The target was a DinB family protein from the Terrabacteria group. Its site comprised mainly a loop and the adjoining helix, against which a 126-residue nanobody was modelled.

Target sequence: MSDAACERKIALLRASWTYFDEVASRVSAELRKGPRGGGRDRDKIVRHANGAEIQEFAKKVGINTPHDAWRRPEDLRAHREAYCAAIREYNSRGAWARTWTVQYVIRHSAYHMLDHAWEMEDRDLSDGS

Starting nanobody: QVQLVESGGGLVQPGGSLRLSCAASGFSISSISIFQLGWFRQAPGQGLEAVAAILPGDGSTYYADSVKGRFTISRDNSKNTLYLQMNSLRAEDTAVYYCAANTELRPYSGDPKDYWGQGTLVTVSS

In silico complex, binder last:
């Protein structure tokens, strides 16, 4: 992928983080249950979404962030900057993130954040409906 | 259930050609939830190596440097099948070849899904 295309896709990933964080800041702590009474509340979704990125996705590009870094805003920000830098470095070498292309790393990370942001937004109880 | 089945492996001499097939069932390889389709290989005593990938969204293809110009990844959506055309084969291409699909088939699951075939052996020997 060209450097310009890589930067455009990184900008989309950063936007997905901004949207996810905004949604998490405004939804109710308890969320509407699914059709079978199942589902996770906000804090579990936030832990899962950031945890999967830290413990699974970013490791594929050689980033080793402490598993609880998402609990501290400064550490989460530092993780996200290191992740973007690693994505750029892998792209510049034409390297594979183990079995994932760099394009797939970015796409899956952004999709995962958006999917869980929509999960919270769709189940939010704070809008008074 | 999702299944991937490779075929077309065998014994071939150096400089020869083979075409591998990967038949998919339980999902469509053209689905928007399929993010990456790929071929991977493992030689005896070696780790897993990426060979080629295709991104279904725009049809972009990616190759390992060791196979560029010799191997071609393709698909036939009507047959739900991924292919790897291997030309100018070398002894170092000897490996078990796997196809894989990276997908998100269930909204809100949060888990990436990697589906793998059982593998097909390619032996390049004079």
């Amino acid at each position: 992928m060209s450097d310009a295309a890589c930067e455009r896709k990184i900008a989309l990933l950063r936007a997905s983080w901004t949207y996810f964080d905004e949604v998490a800041s405004r939804v109710s702590a308890e969320l509407r249950k699914g059709p079978r009474g199942g589902g996770r509340d906000r804090d579990k979704i936030v832990r899962h979404a950031n945890g999967a990125e830290i413990q699974e996705f970013a490791k594929k590009v050689g980033i080793n962030t402490p598993h609880d870094a998402w609990r501290r805003p400064e550490d989460l920000r530092a993780h996200r900057e290191a992740y973007c830098a690693a994505i750029r470095e892998y792209n510049s070498r034409g390297a594979w993130a183990r079995t994932w292309t760099v394009q797939y790393v970015i796409r899956h990370s952004a999709y995962h954040m958006l999917d869980h942001a929509w999960e919270m937004e769709d189940r939010d109880l704070s809008d008074g409906s | 259930q999702v299944q991937l089945v490779e075929s077309g492996g065998g014994l071939v001499q150096p400089g020869g050609s083979l075409r591998l097939s990967c038949a998919a069932s339980g999902f469509s390889i053209s689905s928007i939830s399929i993010f990456q389709l790929g071929w991977f290989r493992q030689a005896p005593g070696q780790g897993l190596e990426a060979v080629a990938a295709i991104l279904p969204g725009d049809g972009s293809t990616y190759y390992a440097d060791s196979v560029k110009g010799r191997f071609t990844i393709s698909r036939d959506n009507s047959k739900n099948t991924l292919y790897l055309q291997m030309n100018s084969l070398r002894a170092e291409d000897t490996a078990v070849y796997y196809c894989a699909a990276n997908t998100e088939l269930r909204p809100y699951s949060g888990d990436p899904k990697d589906y793998w075939g059982q593998g097909t052996l390619v032996t390049v020997s004079s």

Initially, the nanobody's framework and CDR2 covered target W96, CDR1 met target T99, T101 and the helix around Y104, and CDR3 reached as far as target D122. Numbering is sequential along each chain rather than by an antibody scheme, and residues belong to the binder unless marked as the target's. All structures and effects were computed, and none was confirmed experimentally. Each mutant was built on and compared with the reference, the best design so far.

## Mutant 1: Q36L+N102I

Q36 in CDR1 hydrogen-bonded to target T99 and T101, and both it and N102 in CDR3 lay against target Y104. In the computational screen, Q36L+N102I was predicted to weaken binding. No reliable pose emerged. Leucine cannot supply glutamine's side-chain hydrogen bonds, a plausible cost, although the substitutions were not separated.

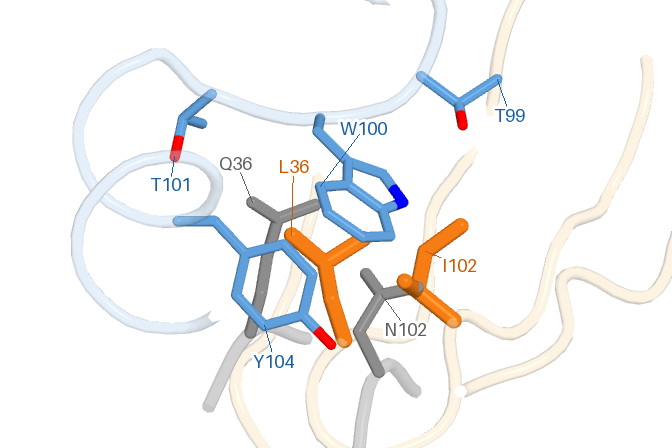
Q36L+N102I near target T99, W100, T101 and Y104, with old side chains in gray, new ones in orange and target residues in blue. Here and below, any dashes link polar atoms that lie close in one sampled model; some don't hold up in repeat predictions, and the text doesn't count them.

## Mutant 2: F35R

F35 in CDR1 rested on target Y104, R107 and Y111. With F35R, binding was expected to decrease relative to the reference. The complex could not be modelled with confidence. A flexible cation probably replaced the flat ring poorly, particularly beside the positive target R107.

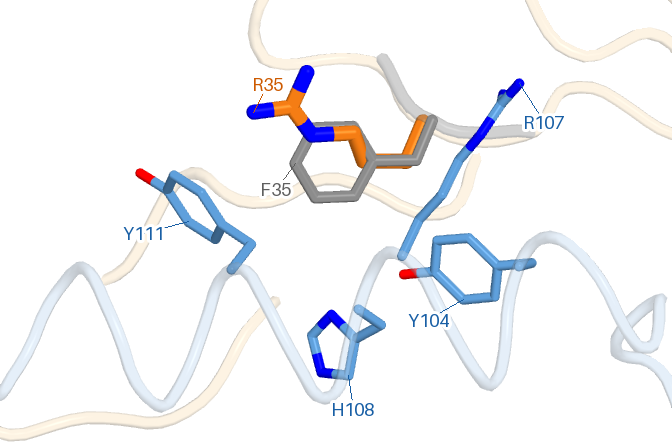
F35R with target Y104, R107, H108 and Y111.

## Mutant 3: N102E+Y108N

In CDR3, N102 touched target Y104, while Y108 contacted target D115, W118 and E119 and hydrogen-bonded to target D122. Introduced into the reference, N102E+Y108N produced a predicted loss in binding. The binder's placement became uncertain. Either the missing aromatic surface or a partly buried new charge could have been responsible.

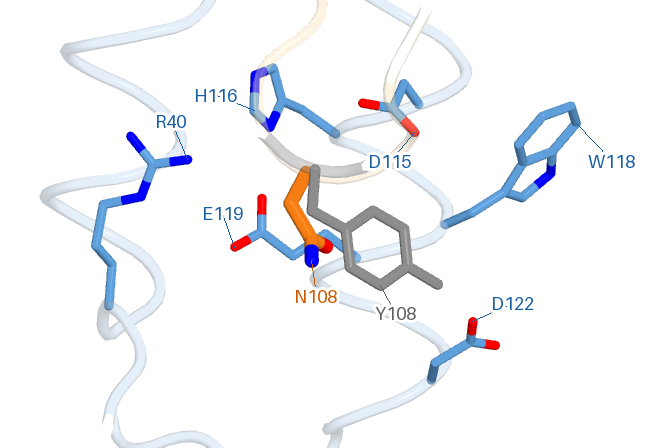
Y108N laid onto the earlier design's pose, near target D115, W118, E119 and D122.

## Mutant 4: A53F

A53 in CDR2 sat against target W96. With A53F, modelled binding was poorer. No dependable arrangement was found, possibly because a phenyl ring crowded the space that alanine had left for the target's tryptophan.

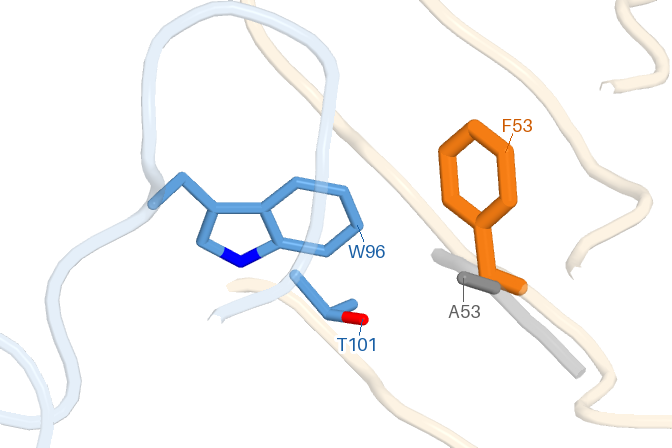
A53F beside target W96 and T101.

## Mutant 5: Q36N+N102Q

These substitutions shortened Q36, the hydrogen-bonding partner of target T99 and T101, and lengthened N102, next to target Y104. On this prediction, Q36N+N102Q made binding weaker. New contacts could not be assigned reliably. Both amides were retained, suggesting that reach mattered at one or both positions.

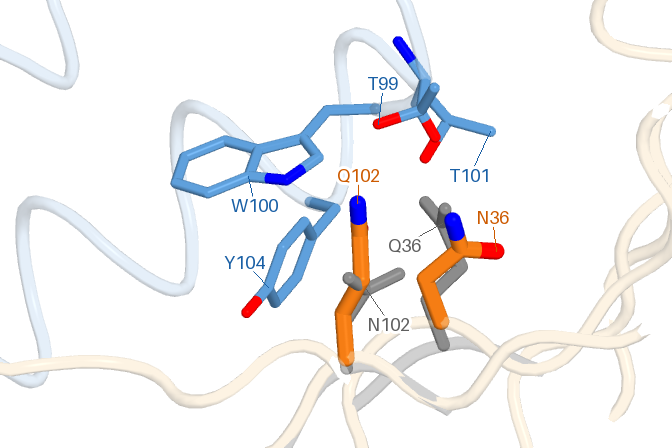
Q36N+N102Q laid onto the earlier design's pose, with target T99, W100, T101 and Y104.

## Mutant 6: F35V

Valine replaced the CDR1 ring that spanned target Y104, R107 and Y111. F35V was predicted to weaken binding, and it gave no trustworthy pose. Taken with F35R, this suggested that the position needed a broad nonpolar surface, which neither replacement offered.

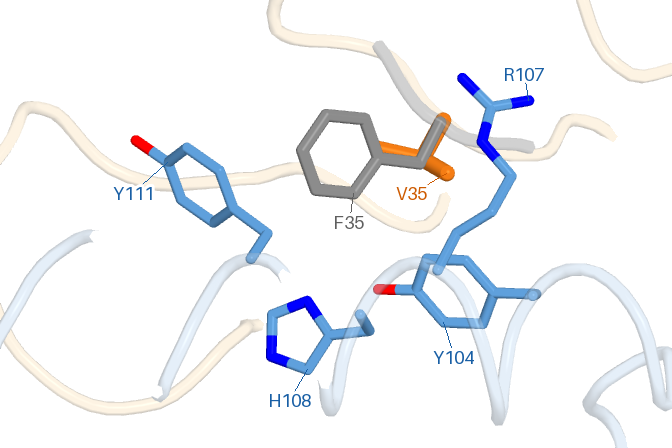
F35V with target Y104, R107, H108 and Y111.

## Mutant 7: K113W

K113 in CDR3 had no persistent contact with the target. With K113W, binding was expected to increase greatly, and this mutant became the reference. W113 lay against target W96 and hydrogen-bonded to the backbone of target T99, so the indole probably helped by combining a large face with a donor NH.

The pose also shifted. F35 exchanged target Y111 for target Q103, S60 gained a hydrogen bond to that glutamine, and Y108 met target Y111. Q36 lost its bonds to the target backbone.

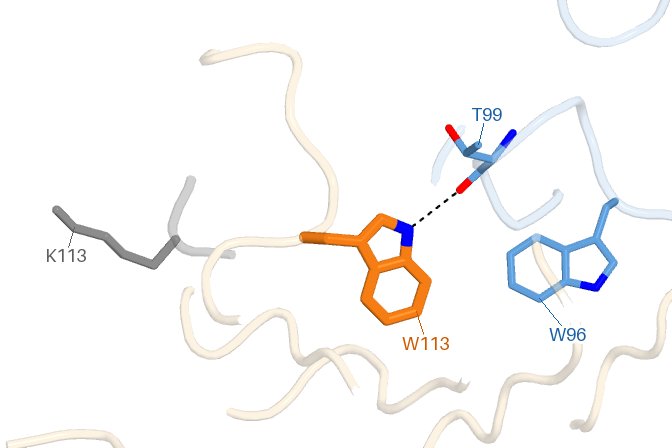
K113W with target W96 and T99, the old binder laid onto the new pose.

## Mutant 8: L55I

L55 in CDR2 contacted target Q103. Introduced into the reference, L55I produced essentially no change in predicted binding and was not kept. I55 contacted target T101 instead, apparently trading one modest contact for another.

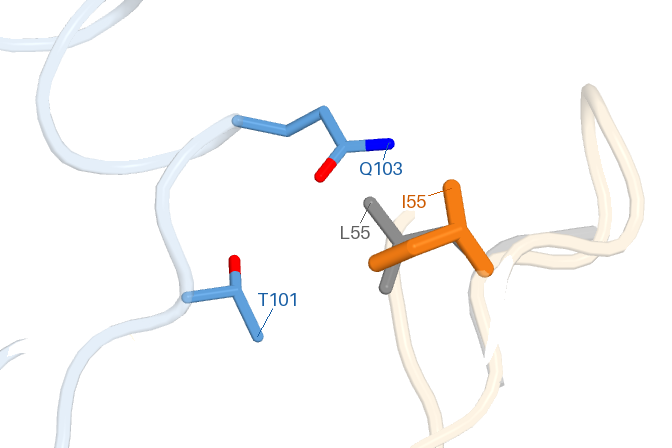
L55I beside target T101 and Q103.

## Mutant 9: S60L+D111W

S60 in CDR2 hydrogen-bonded to target Q103, and D111 in CDR3 only grazed target Y104. With S60L+D111W, computed binding was far poorer. No well-defined complex resulted. Losing the serine hydroxyl, adding bulk at either position, or both could have disrupted the fit.

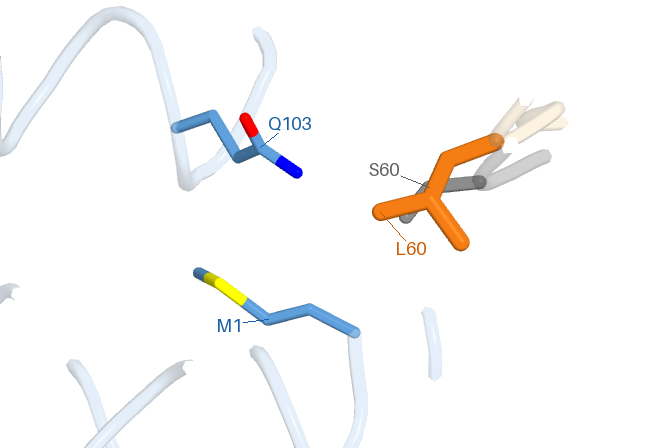
S60L with target M1 and Q103.

## Mutant 10: P107N

P107 in CDR3 lacked a consistent partner on the target. On this prediction, P107N made binding no different to any appreciable degree, so proline stayed. N107 merely brushed target H108, consistent with a peripheral position.

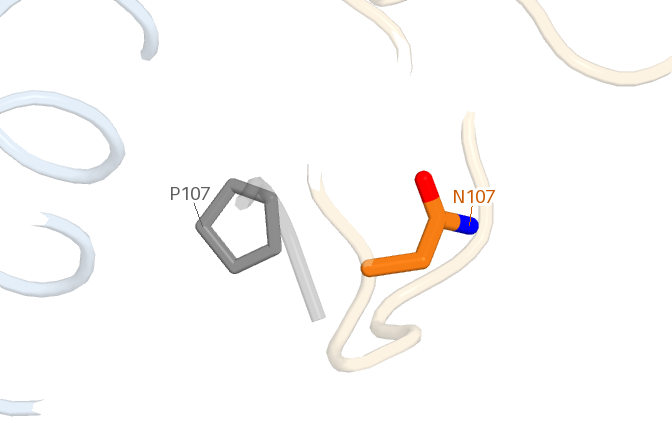
P107N, with the old binder laid onto the new pose and no target residue close enough to draw.

## Mutant 11: G57E

G57 in CDR2 made no lasting contact with the target. In the screen, G57E was predicted to strengthen binding, and it joined K113W in the reference. E57 formed salt bridges with target R8 and K9, while L55 added a contact with target T101. The carboxylate likely extended the interface to a basic patch beyond glycine's reach.

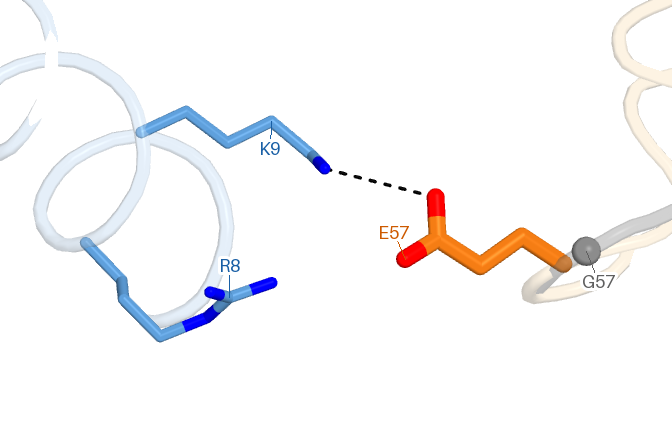
G57E with target R8 and K9.

## Mutant 12: E57D+Y108N

E57 paired with target R8 and K9, and Y108 now lay against target H108 and Y111, hydrogen-bonding to the histidine. With E57D+Y108N, binding was expected to decrease. Neither new residue held a stable target contact. Aspartate was probably too short for the salt bridges and asparagine too small to replace the ring, but their shares of the loss were unresolved.

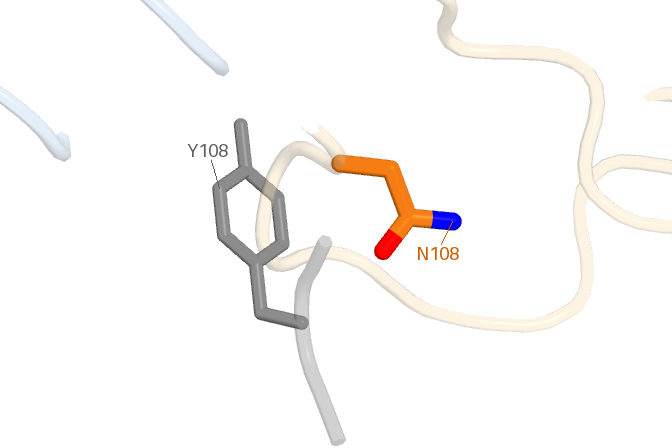
Y108N, with the old binder laid onto the new pose and no target residue within drawing range.

## Mutant 13: F35I+L55I

F35 rested on target Q103, Y104 and R107, and L55 on target T101 and Q103. Introduced into the reference, F35I+L55I produced a large predicted loss in binding. The binder could not be placed reliably. Because L55I alone had been neutral in an earlier reference and other F35 substitutions had fared poorly, removal of the ring was the likelier cause.

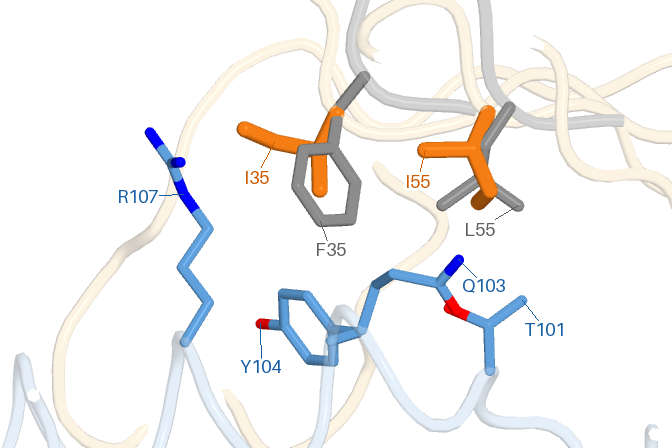
F35I+L55I with target T101, Q103, Y104 and R107.

## Mutant 14: I34V+D111K

I34 in CDR1 had no regular target contact, and D111 in CDR3 skimmed target Y104. With I34V+D111K, predicted binding was better, and both substitutions entered the reference. V34 still had no partner, K111 remained at the fringe of target Y104, and E57 lost its bridge to target R8. These contacts did not explain the gain, and neither substitution could be credited alone.

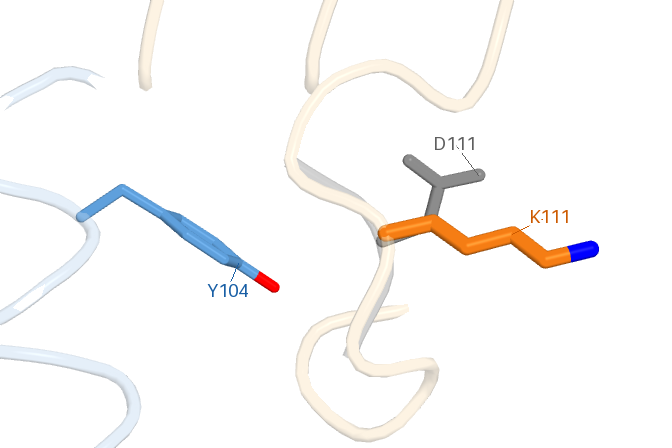
D111K beside target Y104.

## Mutant 15: W113S

W113 in CDR3 engaged target W96 and the backbone of target T99. On this prediction, W113S made binding much weaker. S113 kept neither contact, and the pose shifted: F35 returned to target Y111, and Q36 regained its bonds to the target backbone. This partial return to the starting contacts suggested that the tryptophan anchored the newer pose.

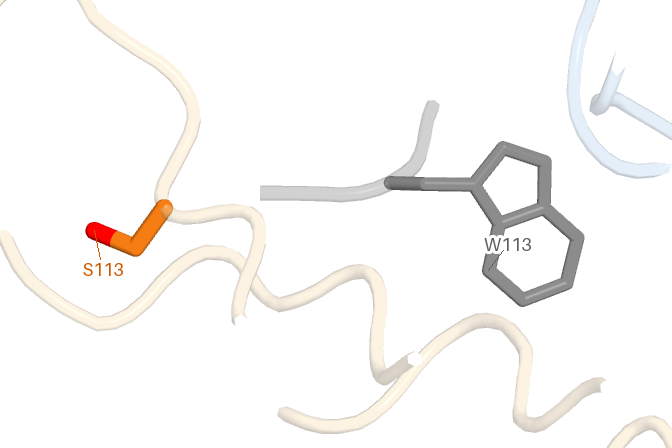
W113S, with the old binder laid onto the new pose and no target residue near enough to show.

## Mutant 16: Q36H

In the reference, Q36 in CDR1 hydrogen-bonded to target T101. Q36H was predicted to weaken binding. H36 leaned on target Y104 without that bond, while S60 lost its hydrogen bond to the backbone of target M1 and Y62 no longer packed against target V102. Glutamine's length and flexible amide probably suited the target threonine, consistent with the paired leucine and asparagine mutants.

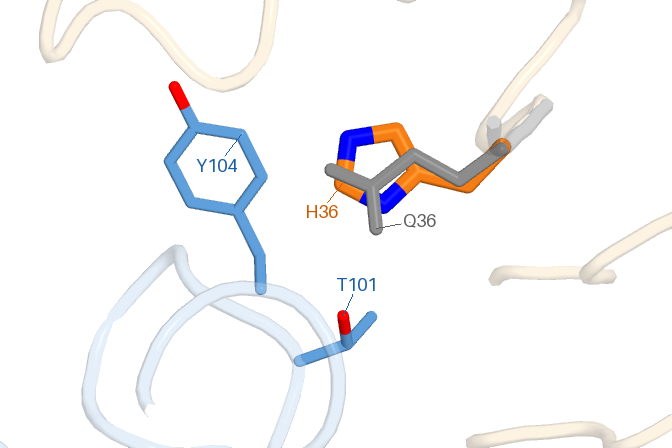
Q36H with target T101 and Y104.

## Final design and interface preferences

The best design was mutant 14, which carried I34V+G57E+D111K+K113W. It ranked far above the start in predicted binding, and its interface was modelled with confidence.

Final sequence: QVQLVESGGGLVQPGGSLRLSCAASGFSISSISVFQLGWFRQAPGQGLEAVAAILPEDGSTYYADSVKGRFTISRDNSKNTLYLQMNSLRAEDTAVYYCAANTELRPYSGKPWDYWGQGTLVTVSS

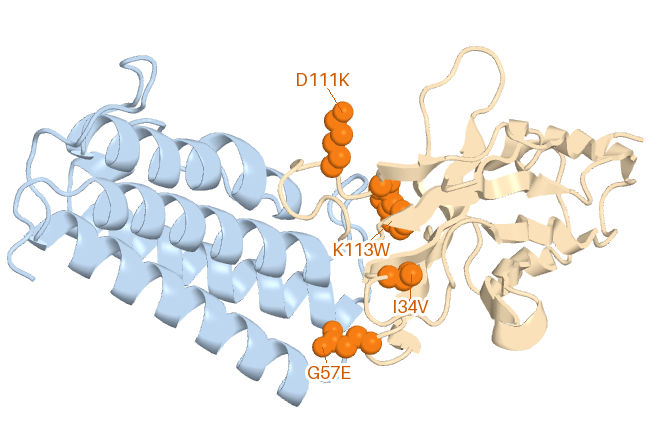
The final complex, with the target in pale blue, the binder in pale orange and side chains that differ from the start as orange spheres.

The predictions favored aromatic residues on both parts of the site: W113 against W96 and T99 of the target loop, and F35 across Q103, Y104 and R107 of the target helix. F40, A50, A53 and Y62 also surrounded target W96; of these only A53 was varied, and alanine was preferred to phenylalanine. Y108 covered target Y111, although it was replaced only in double mutants.

Among polar residues, the predictions favored glutamine at binder position 36 for target T101, glutamate at 57 for target K9 and, less certainly, serine at 60 for target Q103. L55I and P107N were each tolerated, and V34 and K111 were favored as a pair. The models argued against removing the rings at 35 or 113, adding bulk at 53 and, on evidence from double mutants, shortening the side chains at 36, 57 or 108.